# Side-chain recognition between a minibinder and a VapC toxin

The target is a VapC family toxin from a type II toxin-antitoxin system of Sphingomonadales, and the binder is a helical protein of 78 residues.

Target sequence: MASPESPLLLDTHVLVWAATGDPRLERIDIALLRDPARDLCVNAVVAFELADLQSRGRIALSEPIEFLQQHMDLRLIDFPTACWQIAATLPPIHGDPIDRMLIAHALHAGMTLVTADPIIRRYPVACA

Starting binder: QPLTVEQKEELARKIHRLLRKAGYDPSEQKEWQKVMENPRVGKALIKFLREEGVPIANDDDYQKFMSLVHVILFMGRR

The two are predicted to dock like this:
């Protein structure tokens, strides 16, 4: 069933907190992540960052992203090449290139970025 | 041999029933934190998992297994 609201794009921290039961997950409206009417998206940038953290032993998760995809009903999506221009021209409020790429993707595709980062909320991007 | 996804789901359901019998309602994130912070619960769950054949050698192994339990029980849609 198509969602009438914008798709949700997860930042890496939120995905990790959900995957590990981290108490910081309380900073997010968890009901939003469990709502079957909302598309729950993870782009290639976040998927890579998760895999990198796992390979370096930085998170308490042994399961590959496919486990999360199956149980959380994640939609794995490409990072559009067109987003590089948007990310490069964002005001220099946030210095993290990964976060700038997520902001750009959410703006480009009309998605709501799920994040606890107050700096990201200073951009004209829909946040949850 | 590694556990199948179905075996992991069955173990998660058994853990859910054990927690409910012990007076926890782990359906909420705050309740999950109470479970994960309770050393008597942790000791009992490690014992259960070892009896079921899950190799739990240390706290890291336990945390990793409980991460998958959290995903199965709480992050499932519907």
């Amino acid at each position: 069933m198509a969602s009438p609201e914008s798709p949700l794009l997860l930042d890496t921290h939120v995905l990790v907190w959900a995957a590990t039961g981290d108490p910081r997950l309380e900073r997010i409206d968890i009901a939003l992540l469990r709502d079957p009417a909302r598309d729950l998206c993870v782009n290639a940038v976040v998927a890579f960052e998760l895999a990198d953290l796992q390979s370096r032993g930085r998170i308490a998760l042994s399961e590959p992203i496919e486990f999360l995809q199956q149980h959380m009903d994640l939609r794995l999506i490409d990072f559009p090449t067109a987003c590089w221009q948007i990310a490069a021209t964002l005001p220099p409020i946030h210095g993290d290139p990964i976060d700038r790429m997520l902001i750009a993707h959410a703006l480009h595709a009309g998605m709501t970025l799920v994040t606890a980062d107050p700096i990201i909320r200073r951009y004209p991007v829909a946040c949850a | 041999q590694p556990l199948t996804v179905e075996q992991k789901e069955e173990l998660a359901r058994k853990i859910h029933r054990l927690l409910r019998k012990a007076g926890y309602d782990p359906s909420e994130q705050k309740e999950w934190q109470k479970v994960m912070e309770n050393p008597r619960v942790g000791k009992a769950l490690i014992k259960f998992l070892r009896e079921e054949g899950v190799p739990i050698a240390n706290d890291d192994d336990y945390q990793k297994f409980m991460s998958l339990v959290h995903v199965i029980l709480f992050m499932g849609r519907r």

The site is a largely nonpolar helical surface that includes target Ala18, Ala19, Leu25, Ile30, Leu33, Phe67 and Met72, bordered by loops carrying Gly21, Asp35, Arg38 and Glu63. The binder's fourth helix lies across it, with the first two helices and the C-terminal tail touching the margins.

All structures and outcomes here come from computation, not from measured binding. Each mutant carries two binder substitutions and is compared with the best design so far, which it replaces only if it is a better predicted binder.

## Lysine 8 to isoleucine and glutamine 29 to lysine

This mutant is a far poorer predicted binder than the starting design. Isoleucine rests against target Leu61 but cannot keep lysine's salt bridge to target Glu63. Binder Gln29 hydrogen-bonds to the target's Gly21 backbone and lies against Leu25, Glu26 and Ile30, whereas lysine only grazes Glu26. The binder also shifts position, and either substitution could be responsible.

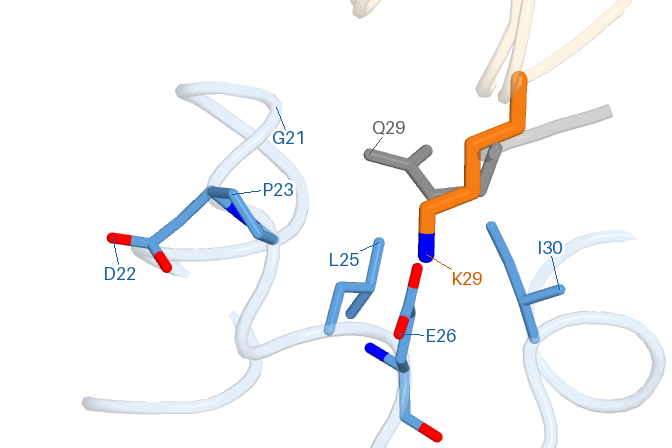
Glutamine 29 to lysine near target Gly21, Leu25, Glu26 and Ile30, with the old side chain gray, the new one orange and target residues blue. The close-ups each come from a single predicted structure, whose polar contacts are dashed; the text counts only contacts that most of the models share.

## Lysine 8 to glutamate and valine 71 to methionine

The result is a much poorer predicted binder. Charge reversal removes the salt bridge and may repel target Glu63. Methionine keeps valine's contacts with target Ala19, Phe67, Leu68 and His71 and adds Met72, but hydrogen bonds from binder Glu9 and Ser67 disappear. The longer side chain may crowd the interface.

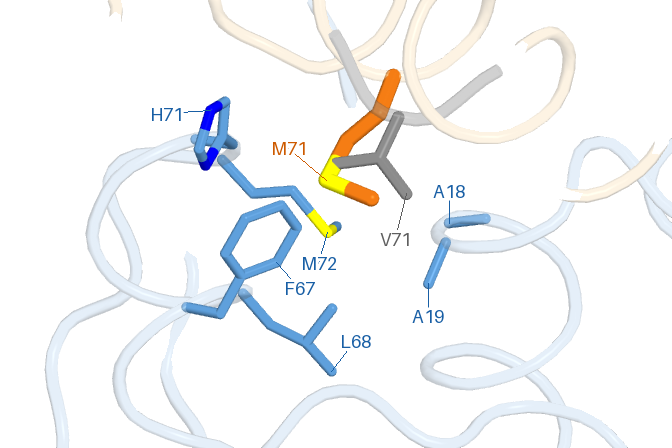
Valine 71 to methionine among target Ala19, Phe67, Leu68, His71 and Met72.

## Leucine 68 to isoleucine and phenylalanine 74 to valine

Together these give a better predicted binder, which becomes the best design so far. Isoleucine meets target Glu63 and Phe67 just as leucine does, while position 74 loses its backbone hydrogen bond to target Arg34. The backbone of binder Ser27 now bonds to that arginine, and binder Ser67 and His70 settle against target Thr20 and Ala18. Other hydrogen bonds are lost, so the contacts do not clearly explain the gain.

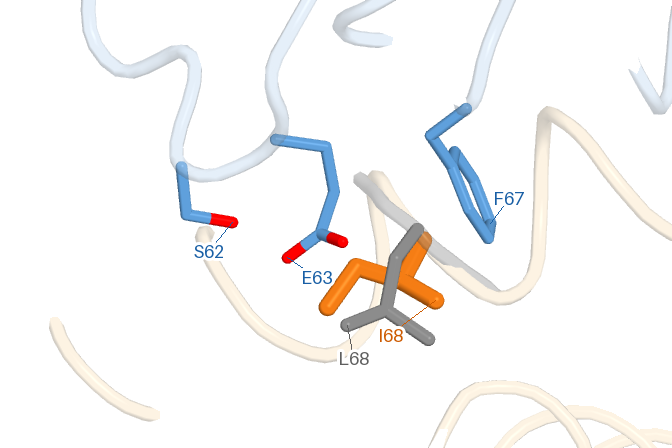
Leucine 68 to isoleucine beside target Ser62, Glu63 and Phe67.

## Glutamate 28 to lysine and methionine 75 to phenylalanine

The mutant is a poorer predicted binder than the best design so far. Position 28 loses a marginal contact with target Arg34. Binder Met75 lies among target Ala18, Ile30, Leu33 and Met72; phenylalanine gives up Ile30 and reaches Leu25 and Arg34. Binder Arg77 meanwhile loses its hydrogen bonds to the backbone of target Asp35 and Arg38, suggesting that the rigid ring may displace the nearby tail.

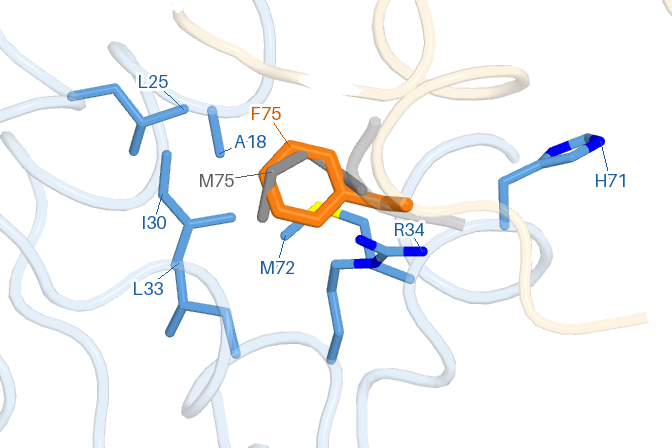
Methionine 75 to phenylalanine among target Ala18, Leu25, Ile30, Leu33, Arg34 and Met72.

## Lysine 30 to serine and serine 67 to phenylalanine

This pair also makes a poorer predicted binder. Position 30 only brushes target Glu26 with either side chain. Phenylalanine keeps serine's contact with target Thr20 and extends to Ala60, while binder Lys64 leaves Ala60 for a backbone hydrogen bond to target Ser62. The ring may simply be too bulky for this edge.

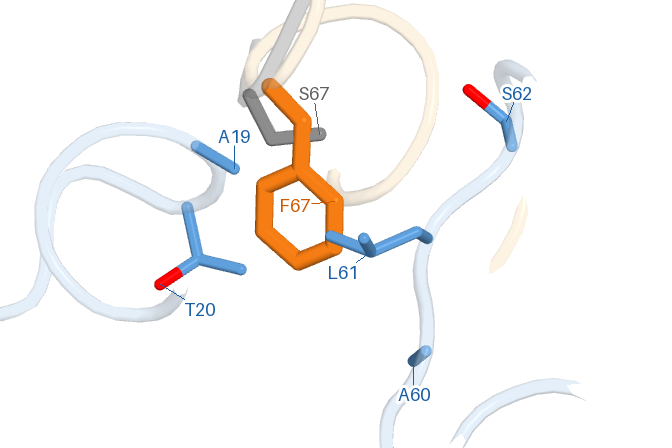
Serine 67 to phenylalanine near target Thr20 and Ala60.

## Isoleucine 72 to tyrosine and arginine 77 to lysine

A poorer predicted binder results. Tyrosine retains isoleucine's contacts with target Phe67 and His71. Binder Arg77 hydrogen-bonds to the backbone of target Leu33, Asp35 and Arg38 and lies against Arg34, Leu40, Met72 and Asp73, but lysine keeps only Arg34. Although the charge is preserved, an amine probably cannot replace the flat guanidinium group, which can engage several carbonyls at once.

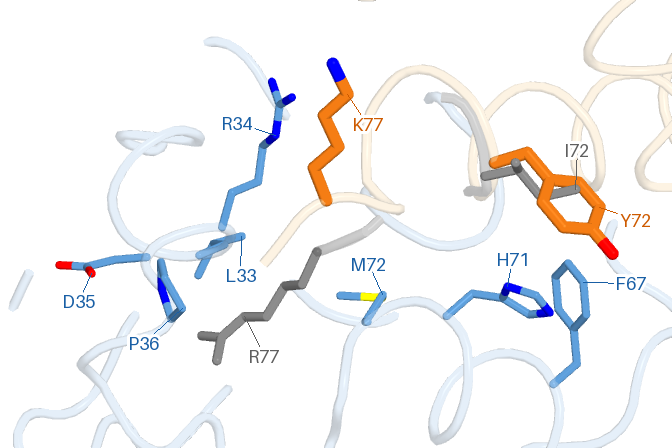
Arginine 77 to lysine and isoleucine 72 to tyrosine, with target Leu33, Arg34, Asp35, Phe67 and His71.

## Glutamine 29 to phenylalanine and isoleucine 68 to valine

The mutant is a comparable predicted binder and is not kept. Phenylalanine adds target Gly21 and Pro23 to glutamine's contacts, but binder Gln33 loses its hold on those same residues, so the exchange may be an even one. Valine still reaches target Glu63 and Phe67.

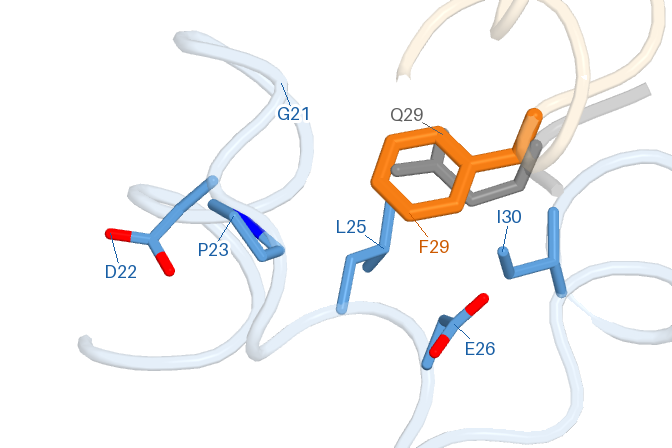
Glutamine 29 to phenylalanine beside target Gly21, Pro23, Leu25, Glu26 and Ile30.

## Glutamate 9 to threonine and arginine 77 to glutamate

These substitutions yield a far poorer predicted binder. The shorter threonine loses glutamate's hydrogen bond to target His71. Glutamate at position 77 forfeits arginine's whole network and merely skims target Arg34. A carboxylate cannot donate hydrogen bonds to backbone carbonyls, which probably explains much of the decline.

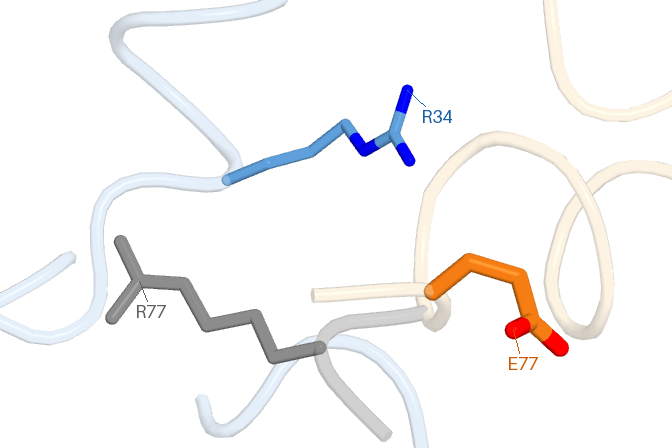
Arginine 77 to glutamate near target Arg34, with the old binder laid onto the new pose.

## Serine 67 to tyrosine and valine 74 to threonine

Here the mutant is a poorer predicted binder. Tyrosine touches target Thr20, as serine does, without gaining a partner, and binder Lys64 loses target Ala60. Position 74 regains its backbone hydrogen bond to target Arg34, to no net benefit. Bulk at position 67 is again a plausible cause.

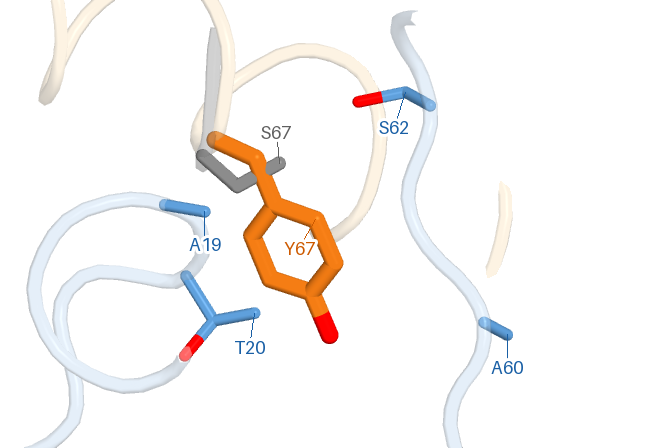
Serine 67 to tyrosine near target Ala19, Thr20, Ala60 and Ser62.

## Valine 5 to alanine and histidine 70 to glutamine

The outcome is a poorer predicted binder. Alanine loses valine's faint contact with target Gln70 and His71. Glutamine preserves histidine's hydrogen bond to the target's Ala18 backbone, but its nonpolar contact moves from Ala18 to Thr20. Binder Glu9 also loses its bond to target His71. Position 70 may benefit more from a ring than from hydrogen bonding.

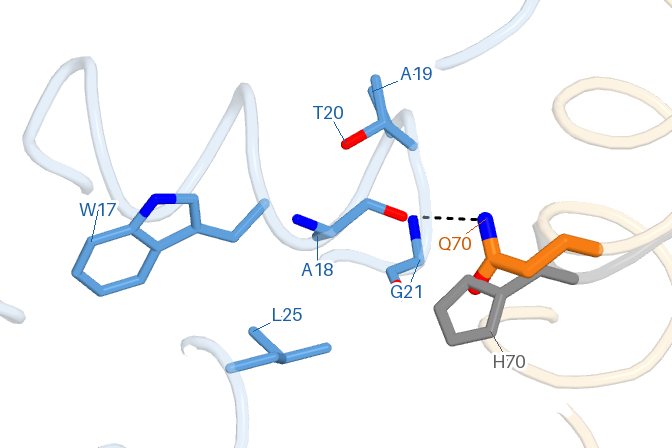
Histidine 70 to glutamine beside target Ala18, Thr20 and Gly21.

## Serine 67 to tyrosine and arginine 77 to methionine

This combination is a poorer predicted binder. Tyrosine now reaches target Ala60 and Leu61 as well as Thr20. Methionine is long but lacks arginine's hydrogen-bond donors, and retains only a glancing contact with target Arg34. Binder Met75 also loses target Ile30. The added aromatic contact apparently cannot compensate for the loosened tail.

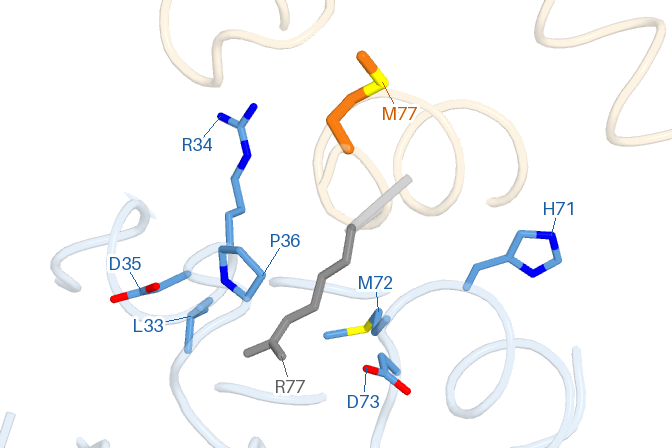
Arginine 77 to methionine near target Leu33, Arg34, Asp35, Met72 and Asp73.

## Valine 5 to alanine and lysine 64 to threonine

The mutant is neither a better nor a poorer predicted binder, and is set aside. Alanine again leaves the target, and threonine weakens lysine's contact with target Ala60. Both positions appear peripheral. Tolerance of alanine here points to glutamine 70 as the likelier cause of the earlier decline.

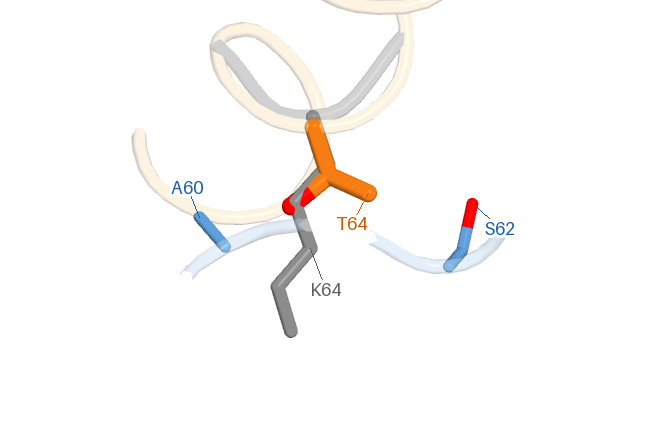
Lysine 64 to threonine beside target Ala60 and Ser62.

## Valine 5 to threonine and histidine 70 to phenylalanine

This mutant is a better predicted binder and becomes the best design so far. Threonine, like valine, only grazes target Gln70 and His71. Phenylalanine gives up histidine's hydrogen bond, keeps target Ala18 and Gly21, and reaches Leu25. Binder Lys64, Ser67 and Ile68 now all engage target Ser62. A nonpolar ring on this nonpolar patch is the likelier source of the gain, though it is not tested alone.

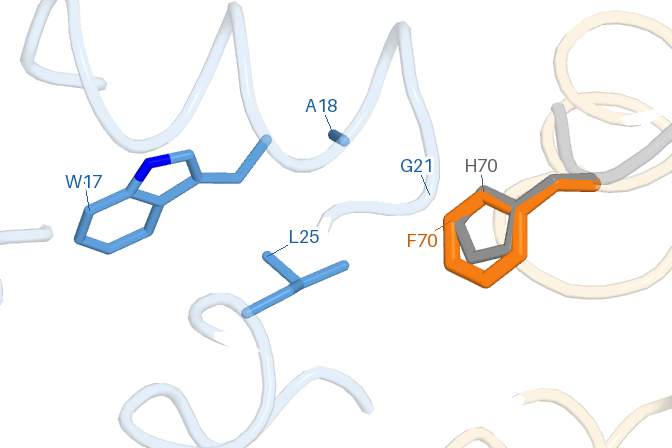
Histidine 70 to phenylalanine among target Trp17, Ala18, Gly21 and Leu25.

## Lysine 21 to glutamate and valine 41 to isoleucine

As a predicted binder, the mutant is about level with the best design so far, which stays. Neither position makes lasting contact with the target, before or after. Hydrogen bonds to target Ser62 and from binder Ser27 to target Arg34 vanish, suggesting that they contribute little.

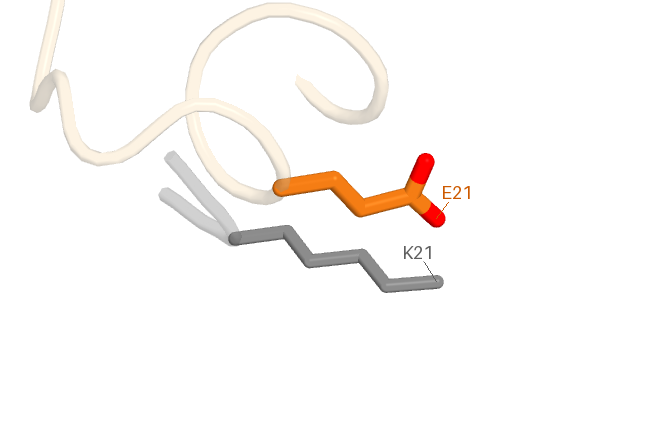
Lysine 21 to glutamate, with no target residue close enough to be drawn.

## Valine 35 to leucine and lysine 64 to glutamate

The pair gives an essentially equivalent predicted binder and is not adopted. Position 35 stays clear of the target. Position 64 trades its backbone hydrogen bond to target Ser62 for contact with Ala60. Charge reversal is presumably tolerated because this lysine has no salt bridge to lose.

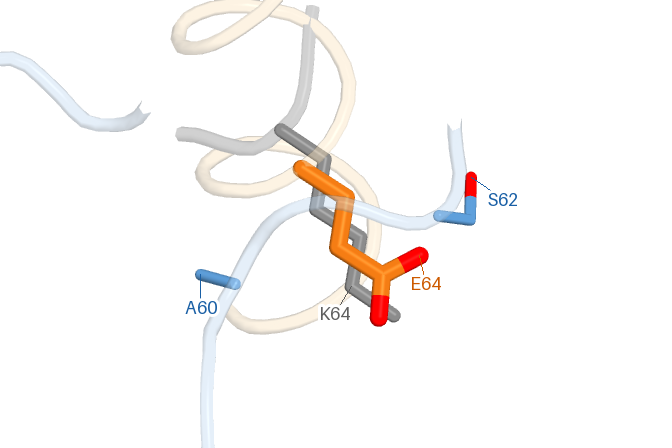
Lysine 64 to glutamate near target Ala60 and Ser62.

## Valine 71 to methionine and methionine 75 to threonine

These produce a much poorer predicted binder. Methionine at position 71 again adds target Met72. Threonine hydrogen-bonds to the target's Ala18 backbone but abandons Ile30, Leu33 and Met72. One position is plausibly overfilled and the other underfilled, although their effects cannot be separated.

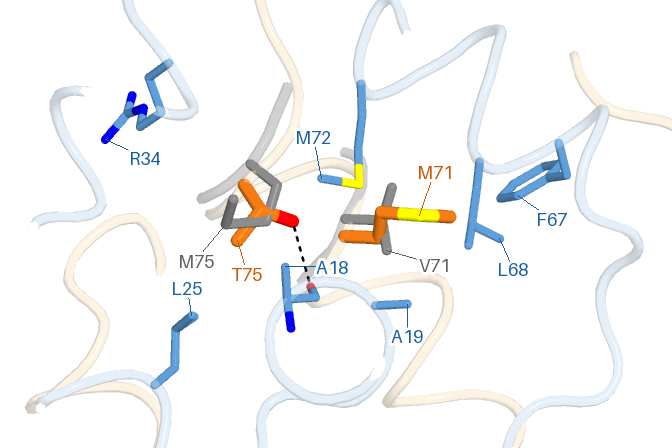
Valine 71 to methionine and methionine 75 to threonine among target Ala18, Ala19, Phe67, Leu68 and Met72.

## The final design

The best design overall carries valine 5 to threonine, leucine 68 to isoleucine, histidine 70 to phenylalanine and phenylalanine 74 to valine. It is a far better predicted binder than the starting design, with a confidently modelled interface.

Final binder: QPLTTEQKEELARKIHRLLRKAGYDPSEQKEWQKVMENPRVGKALIKFLREEGVPIANDDDYQKFMSIVFVILVMGRR

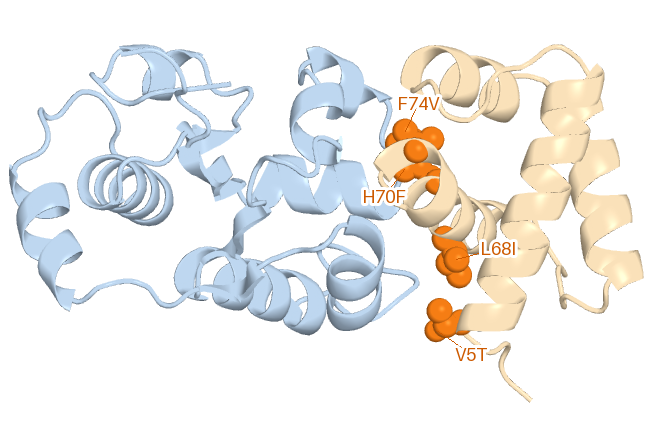
The final complex, with the target pale blue, the binder pale orange and side chains that differ from the start as orange spheres.

## What this target wants from a binder

The predictions favor a closely fitted nonpolar face on the binder's fourth helix. Phe70 covers target Ala18, Gly21 and Leu25, compact Val71 sits against target Ala19, Phe67 and Leu68, and flexible Met75 spans target Ile30, Leu33 and Met72. Branched aliphatic residues at binder positions 68 and 72 flank target Phe67.

Polar anchors surround this face. Binder Arg77 bonds to the target backbone around Leu33 to Arg38, and every mutant replacing it is a poorer predicted binder. The predictions also favor keeping binder Lys8 opposite target Glu63 and binder Glu9 opposite target His71, while binder positions 5 and 64 appear permissive.

Because substitutions come in pairs, the warnings are inferences: avoid aromatic bulk at binder position 67, glutamine at 70, methionine at 71, and a ring or a short polar side chain at 75. On this surface, extra contacts often fail to improve predicted binding when existing ones are disturbed.